User: I have a nanobody and its target, a DRBM domain-containing protein from Gymnopus androsaceus JB14.

Target: MAEHPRTALNNWSARTGKNIFYQEQRFGPQHAEVWIVKVYVDGEQYGAGQATRKETAKEAAAIQAVNVLRNYGHQV

Starting nanobody: QVQLVESGGGLVQAGGSLRLSCAASGFTFGLKVMYWYRQAPGKEREWVAAINEEFGLIRYADSVKGRFTISRDNAKNTVYLQMNSLKPEDTAVYYCNVNYVDLSGSEYDYWGQGTQVTVSA

Predicted structure:
């Protein structure tokens, strides 16, 4: 399954009017930072991810959110 | 208002142990990362340990690895630093620090007042 989960969320957001918000935070010392990202849909958390690169952490969080939305029956 | 209160410091002989606590209150929704720092007289504040329990992420400074253990009790909203095999070089004021990001994405740093740890030879 080839996926771009952030793109899938963005397209779904545009179709449905639901708000997607990424909350981002650094963790650890400056020379060994990890990014922690949570994804919210209309203020509720639907996913979380962590990685050494911010964009990778965002993708990981988005994957979880897509899976949750699909489990609820949404066409993401 | 966010409040951080450190406790558990004191005087101990080299080789001994201490457990520090940082009780946090006043947080609302958002991401929190908790840190321990220390500052010895005449030196710059240095990072000691960090914890984020959501993902099980824990980091230590090389100088304390294997001797110090950071942990968190979510029910009490408290972070601990178990310090074993203490050395005179560990003498410092220890500070709890929280980096907090709210739901709007605004970032805040909170610091406690510190607790003194003194390790005698």
């Amino acid at each position: 399954m080839a996926e771009h989960p952030r793109t899938a969320l963005n397209n779904w957001s545009a179709r449905t009017g639901k708000n997607i918000f990424y909350q981002e935070q650094r963790f650890g010392p400056q020379h060994a930072e990890v990014w922690i990202v949570k994804v919210y849909v209309d203020g509720e958390q639907y996913g979380a991810g962590q990685a050494t690169r911010k964009e990778t952490a965002k993708e990981a969080a988005a994957i979880q959110a897509v899976n949750v939305l699909r489990n609820y029956g949404h066409q993401v | 208002q966010v409040q951080l209160v450190e406790s558990g410091g004191g005087l101990v002989q080299a080789g001994g142990s201490l457990r520090l606590s940082c009780a946090a209150s006043g947080f609302t929704f958002g991401l929190k990362v908790m840190y321990w720092y220390r500052q010895a007289p005449g030196k710059e504040r240095e990072w000691v340990a960090a914890i984020n329990e959501e993902f099980g992420l824990i980091r230590y400074a090389d100088s304390v690895k294997g001797r110090f253990t950071i942990s968190r009790d979510n029910a009490k909203n408290t972070v601990y630093l178990q310090m074993n095999s203490l050395k005179p070089e560990d003498t410092a004021v220890y500070y709890c620090n929280v980096n907090y990001v709210d739901l709007s994405g605004s970032e805040y740093d909170y610091w406690g007042q510190g607790t003194q740890v003194t390790v005698s030879a």

How does it sit?

Expert: It lies across the target's strands. Numbering sequentially, without an antibody scheme, Leu31 and Val33 in CDR1 meet the target around Gln25, while Tyr35 and framework Trp47 reach its Gly28–Pro29 loop. CDR2 gathers around target Phe27, Ile36 and Gln50, and its Glu54 forms a salt bridge with Lys38. CDR3 hydrogen-bonds to target Gln23 and Gln25 and rests Leu103 on Tyr40. All structures and binding effects here are computed estimates that only experiments could confirm.

User: What does the swap D102I do?

Expert: It is predicted to diminish binding. Asp102 in CDR3 makes a backbone hydrogen bond to target Gln23, whereas the mutant has no reliable pose. Isoleucine keeps the backbone atoms, so that contact alone doesn't explain the loss.

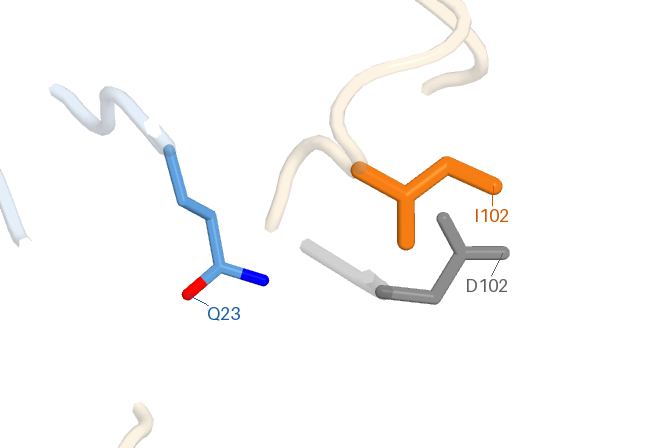
D102I laid onto the earlier pose near target Gln23, with the old side chain gray, the new one orange and target residues blue. Each close-up shows one of several predicted models, with close polar atoms joined by dashes; the text counts only contacts that most of the models share.

User: And D102Q?

Expert: Predicted affinity decreases, again without a dependable pose. Glutamine is polar but longer and uncharged, so aspartate's short, charged side chain may help shape the loop beside target Gln23.

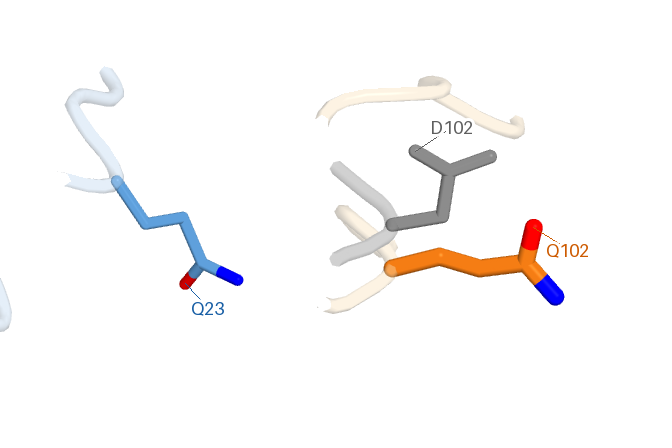
D102Q near target Gln23.

User: What about V33G+Y35L+N52R+Y100F?

Expert: This mutant comes out behind in the prediction and cannot be placed confidently. The swaps trim Val33 from target Gln25 and Phe27, remove the Tyr35 hydroxyl that can bond to target Gly28, and put a long cation where Asn52 meets Phe27 and Ile36. Tyr100 only grazes the target. No single swap can be blamed.

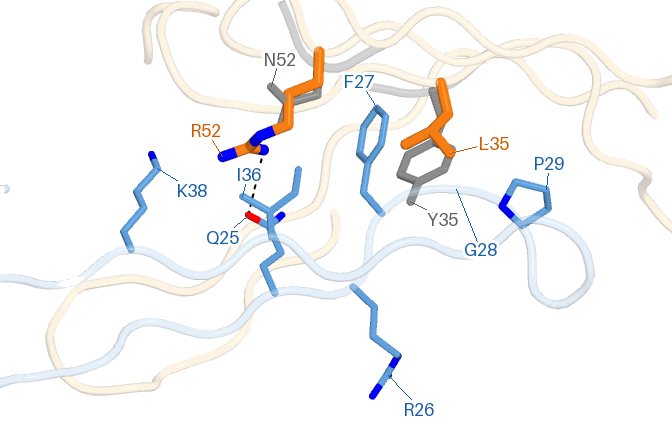
N52R and Y35L near target Phe27, Gly28 and Ile36.

User: How does L57A fare?

Expert: It is predicted to diminish binding. Leu57 in CDR2 lies against target Phe27, Ile36 and Gln50. Alanine is probably too short to fill that space, and no trustworthy pose emerges.

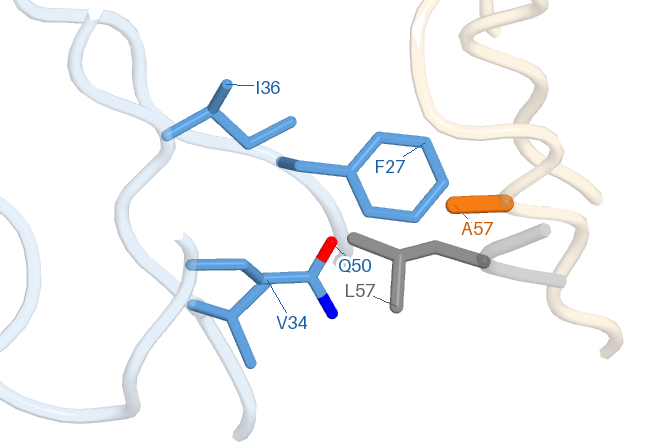
L57A near target Phe27, Val34, Ile36 and Gln50.

User: And R59I?

Expert: Predicted affinity increases greatly, making this the parent sequence. Arg59 in CDR2 touches target Phe27, and isoleucine reaches both Phe27 and Pro29, plausibly suiting those nonpolar rings. Elsewhere, Phe55 gains target Lys38 and Val101 adds a backbone hydrogen bond to Gln25, while Asn52 and Leu57 leave Ile36. The benefit may therefore involve the wider fit.

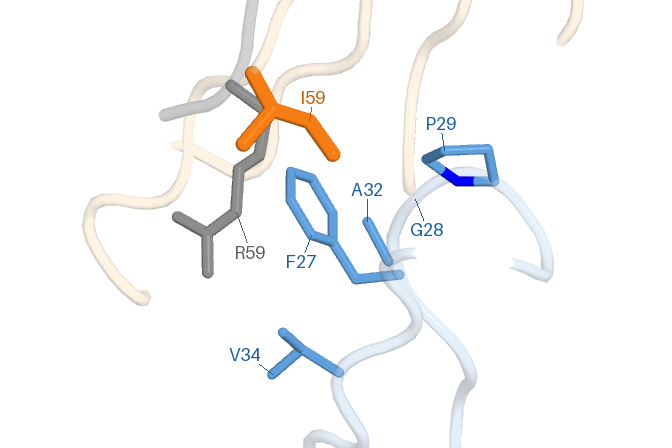
R59I near target Phe27, Gly28 and Pro29.

User: What happens with L57I+Y100T+S104N+G105M?

Expert: The mutant falls far behind in the prediction, with its pose unresolved. Leu57 lies on target Phe27 and Gln50, while the CDR3 positions only brush Gln25 or Phe21. Altered branching at 57 or lost glycine flexibility could matter, but the effects can't be separated.

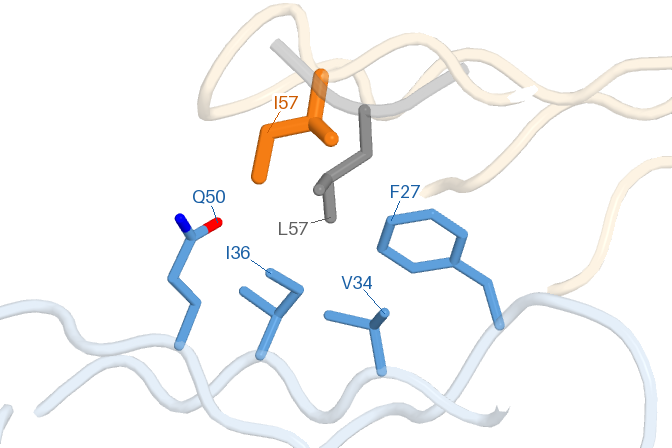
L57I near target Phe27, Ile36 and Gln50.

User: And L57F alone?

Expert: It is predicted to diminish binding sharply. The nanobody takes a different pose, with the new ring against target Gly49 and Gln50 and away from Phe27. Since alanine also loses, the site seems to suit leucine's intermediate size.

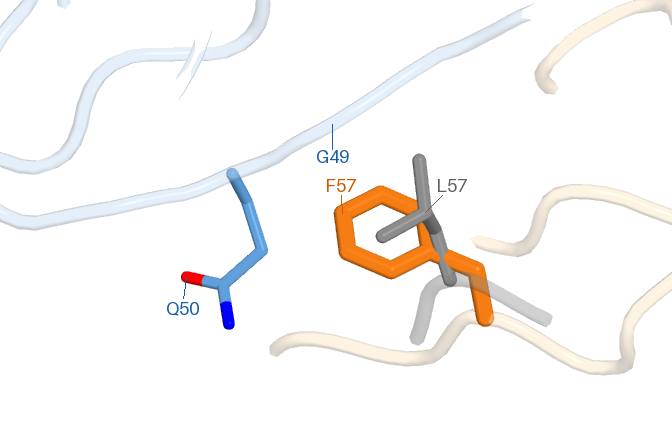
L57F near target Gly49 and Gln50, with the old binder laid onto the new pose.

User: What does S104R do?

Expert: Predicted affinity is essentially unchanged, so the parent sequence stays. Serine and arginine alike only skim target Phe21 from this CDR3 position.

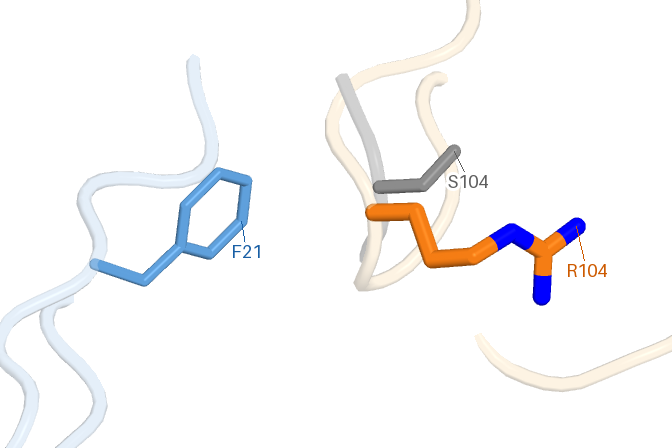
S104R near target Phe21.

User: How about F55N?

Expert: Predicted affinity decreases steeply. Phe55 in CDR2 spreads over target Ile36, Lys38, Ala48, Gly49 and Gln50, whereas asparagine offers only a hydrogen bond to Gln50. Leu31 also loses target Ile36, and Ile59 loses Pro29. A new salt bridge from Glu107 to target Arg26 apparently cannot replace the ring's broad coverage.

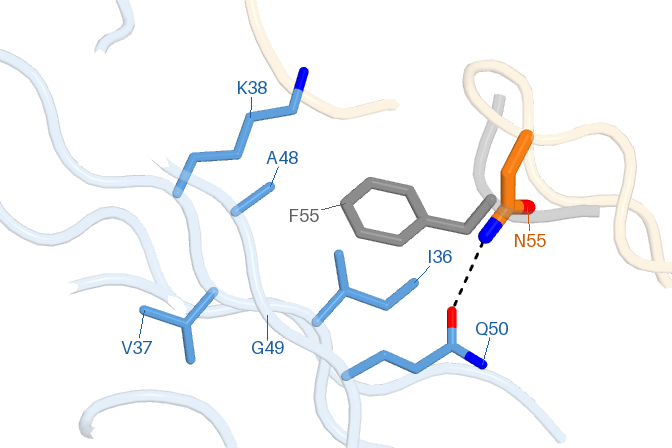
F55N near target Ile36, Lys38, Ala48 and Gln50.

User: And L31M?

Expert: It is predicted to boost binding and joins R59I in the parent sequence. Methionine in CDR1 touches the same target residues as leucine, Gln23, Gln25, Ile36 and Lys38, while Ile59 slips off Pro29. The contacts don't explain the gain, though a flexible, unbranched chain may fit more comfortably.

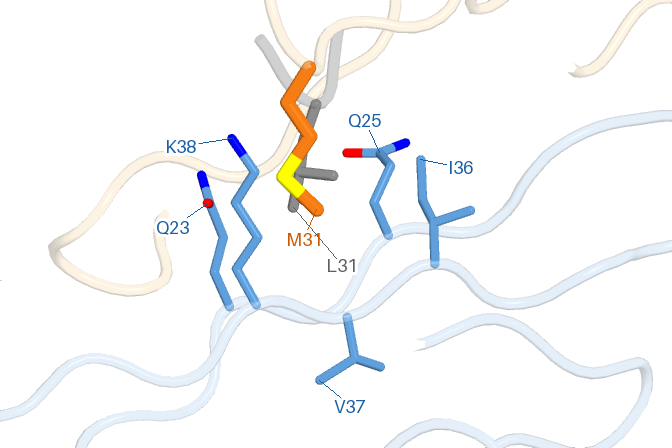
L31M near target Gln23, Gln25, Ile36 and Lys38.

User: What about M34D?

Expert: The prediction is about level, and the swap isn't kept. Neither side chain at this CDR1 position steadily touches the target. Elsewhere, Ile59 regains target Pro29, Asp102 bonds to Gln23 through the backbone, and Val101 leans on Gln23 but loses its bond to Gln25.

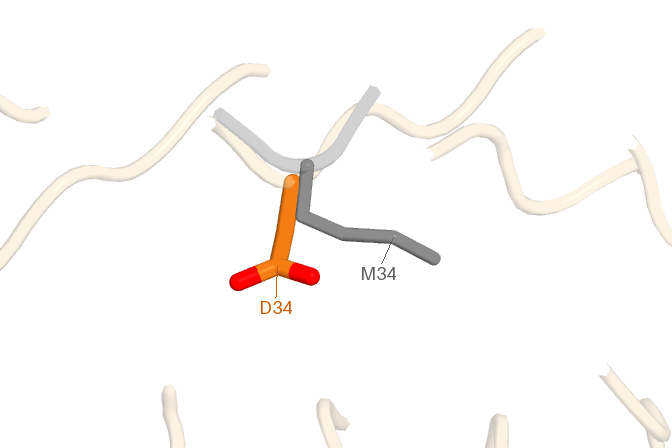
M34D, with no target residue close enough to draw.

User: How does F55I+Y100M+D102E+L103P do?

Expert: It comes out far behind in the prediction and yields no convincing pose. It removes the Phe55 ring from the patch around target Ile36 and replaces Leu103, which rests on target Tyr40, with backbone-constraining proline. Tyr100 and Asp102 have only glancing contact in the parent sequence. Several swaps could be responsible.

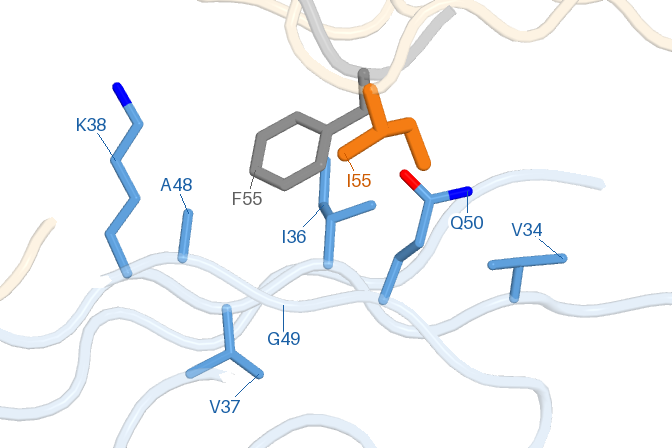
F55I laid onto the earlier pose near target Ile36, Lys38, Ala48 and Gln50.

User: And F29S?

Expert: Predicted affinity decreases markedly. Neither residue makes steady target contact, so Phe29 may support CDR1 from within. Phe55 loses target Lys38 and Val101 loses its backbone bond to Gln25, although Glu54 gains contacts with target Lys38, Gln45 and Ala48.

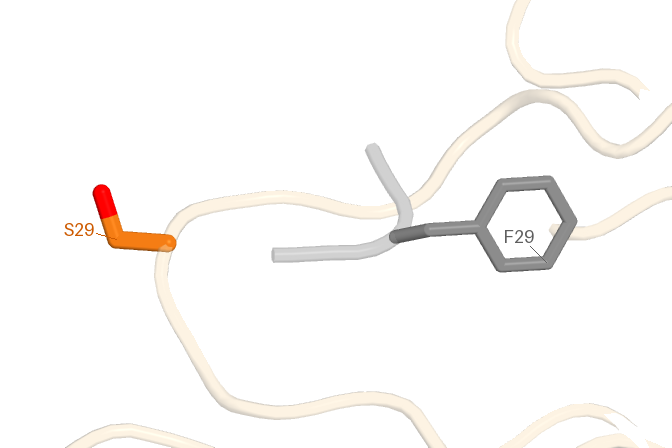
F29S, with the old binder laid onto the new pose and no target residue close enough to draw.

User: What of M31L+V33I+V101L+L103R?

Expert: Together they are predicted to diminish binding strongly. Leu31 merely brushes target Lys38, giving up methionine's broad contact, and Leu101 touches Gln23 and Gln25 without valine's backbone bonds. Ile33 adds target Ile36, Arg103 keeps Tyr40 and bonds to the Gly43 backbone, and Asp102 bonds to Gln23. Those additions apparently don't compensate, though no swap is isolated.

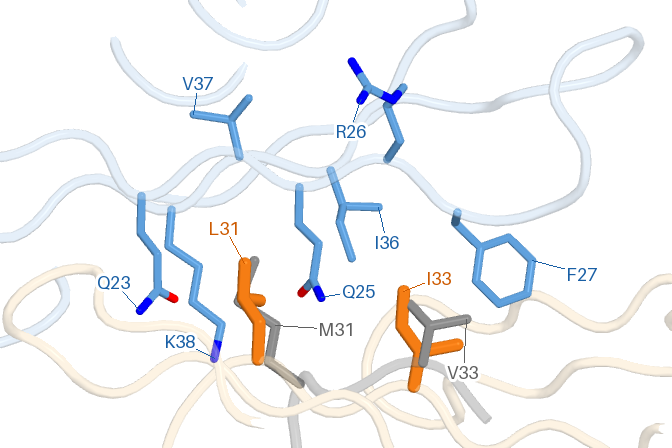
V33I and M31L near target Gln25, Phe27, Ile36 and Lys38.

User: And M34D+N52R+I59R+Y100H?

Expert: Predicted affinity decreases heavily, and the pose is uncertain. Asn52 and Ile59 both touch target Phe27, so two arginines might crowd that ring, while positions 34 and 100 contribute little contact. N52R also appears in an earlier losing mutant, but never alone.

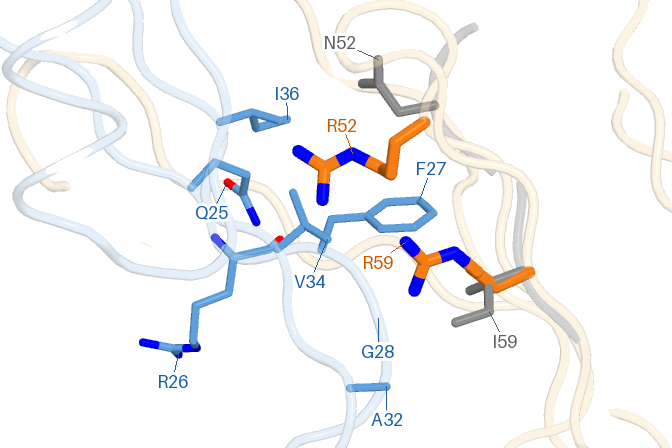
N52R and I59R laid onto the earlier pose near target Phe27, Val34 and Ile36.

User: What about M34D+I59R+N99H+Y100D?

Expert: This mutant comes out ahead in the prediction and becomes the parent sequence, keeping Met31. His99 in CDR3 retains asparagine's hydrogen bonds to target Gln25 and adds packing against it. Arg59 touches target Phe27 as isoleucine does, Asp100 only grazes Gln25, and Asp34 makes no steady contact. Backbone bonds appear from Met31, Phe55 and Asp102 to target Gln25, Gln50 and Gln23 respectively, while Val101 loses its bond to Gln25. Histidine is a plausible contributor, but the credit belongs to the set, which also shows that isoleucine isn't essential at 59.

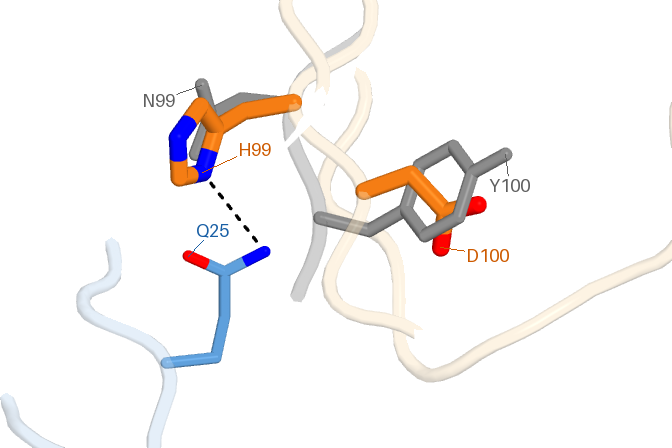
N99H and Y100D near target Gln25.

User: And F55I by itself?

Expert: It is predicted to diminish binding considerably. Isoleucine keeps only target Ile36, losing Lys38, Ala48 and the backbone bond to Gln50. Met31, Leu57 and His99 also lose packing on target Glu24, Gln50 and Gln25 respectively. Alongside F55N, this suggests the patch needs a broad ring and that hydrophobicity alone is insufficient.

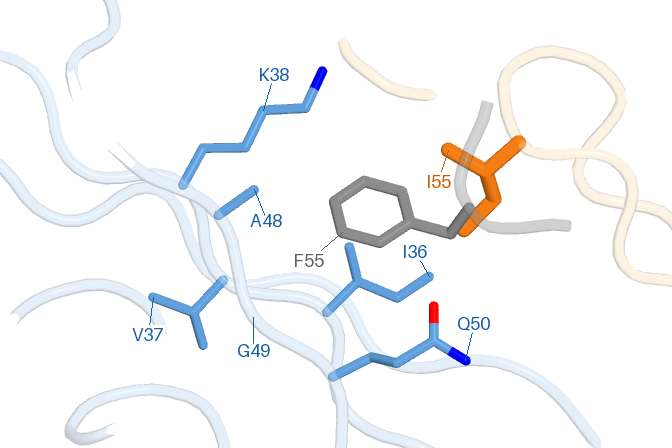
F55I near target Ile36, Lys38, Ala48 and Gln50.

User: What does S104T do?

Expert: Predicted binding holds about steady, and the parent sequence keeps serine. Threonine has the same faint contact with target Phe21, consistent with a tolerant edge position.

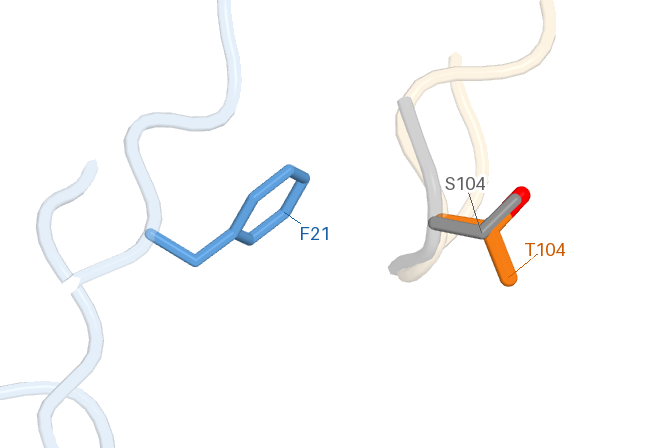
S104T near target Phe21.

User: And V101Y?

Expert: The mutant lands far behind in the prediction. Tyrosine still lies against target Gln25 and bonds to the Arg26 backbone, but valine's backbone bond to Gln23 disappears. So do the backbone bonds of His99 and Phe55 and Met31's contact with target Glu24, although Leu57 regains Ile36. The larger side chain probably disturbs CDR3's alignment along the strand.

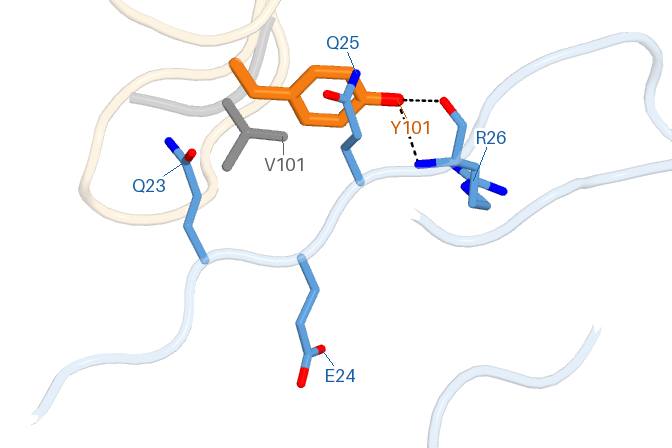
V101Y near target Gln23, Glu24, Gln25 and Arg26.

User: Which design is best overall?

Expert: The one carrying L31M+M34D+N99H+Y100D, with position 59 back at its original arginine. It has a confidently modelled interface and is predicted to bind far better than the start.

Final nanobody: QVQLVESGGGLVQAGGSLRLSCAASGFTFGMKVDYWYRQAPGKEREWVAAINEEFGLIRYADSVKGRFTISRDNAKNTVYLQMNSLKPEDTAVYYCNVHDVDLSGSEYDYWGQGTQVTVSA

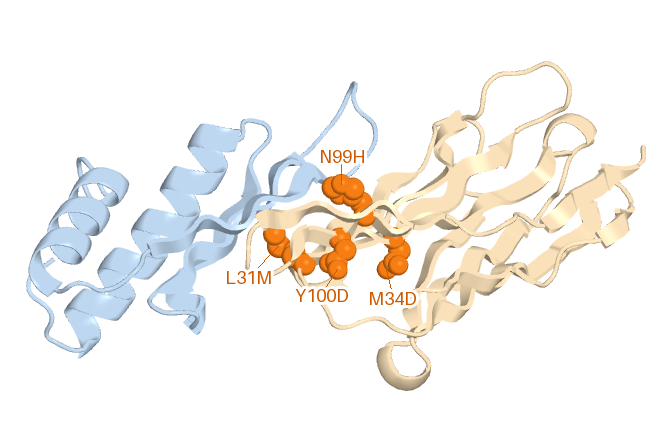
The final complex, with the target pale blue, the binder pale orange and side chains that differ from the start as orange spheres.

User: What does this target want from a binder?

Expert: The predictions favor close-fitting coverage of its strands, supported by backbone hydrogen bonds. On the binder, that means an aromatic Phe55 over target Ile36, Lys38 and Ala48, a medium-sized Leu57 against Phe27 and Gln50, and a flexible, nonpolar Met31 spanning Gln23 to Lys38. Along target Gln23 and Gln25, they favor compact Val101, Asp102 and a hydrogen-bonding residue at 99, with histidine favored as part of a combination.

The best design also retains Val33 and Asn52 at target Phe27, Tyr35 and Trp47 at the loop, the Glu54 salt bridge to Lys38, and Leu103 on Tyr40, though none is tested alone. Binder position 59 takes isoleucine or arginine depending on context, and 104 tolerates the swaps tried.

The predictions argue against shrinking or enlarging Leu57, removing the Phe55 ring, adding bulk at 101, or replacing Phe29 with serine despite its lack of steady target contact. They also disfavor trading established packing or backbone bonds for a new polar contact.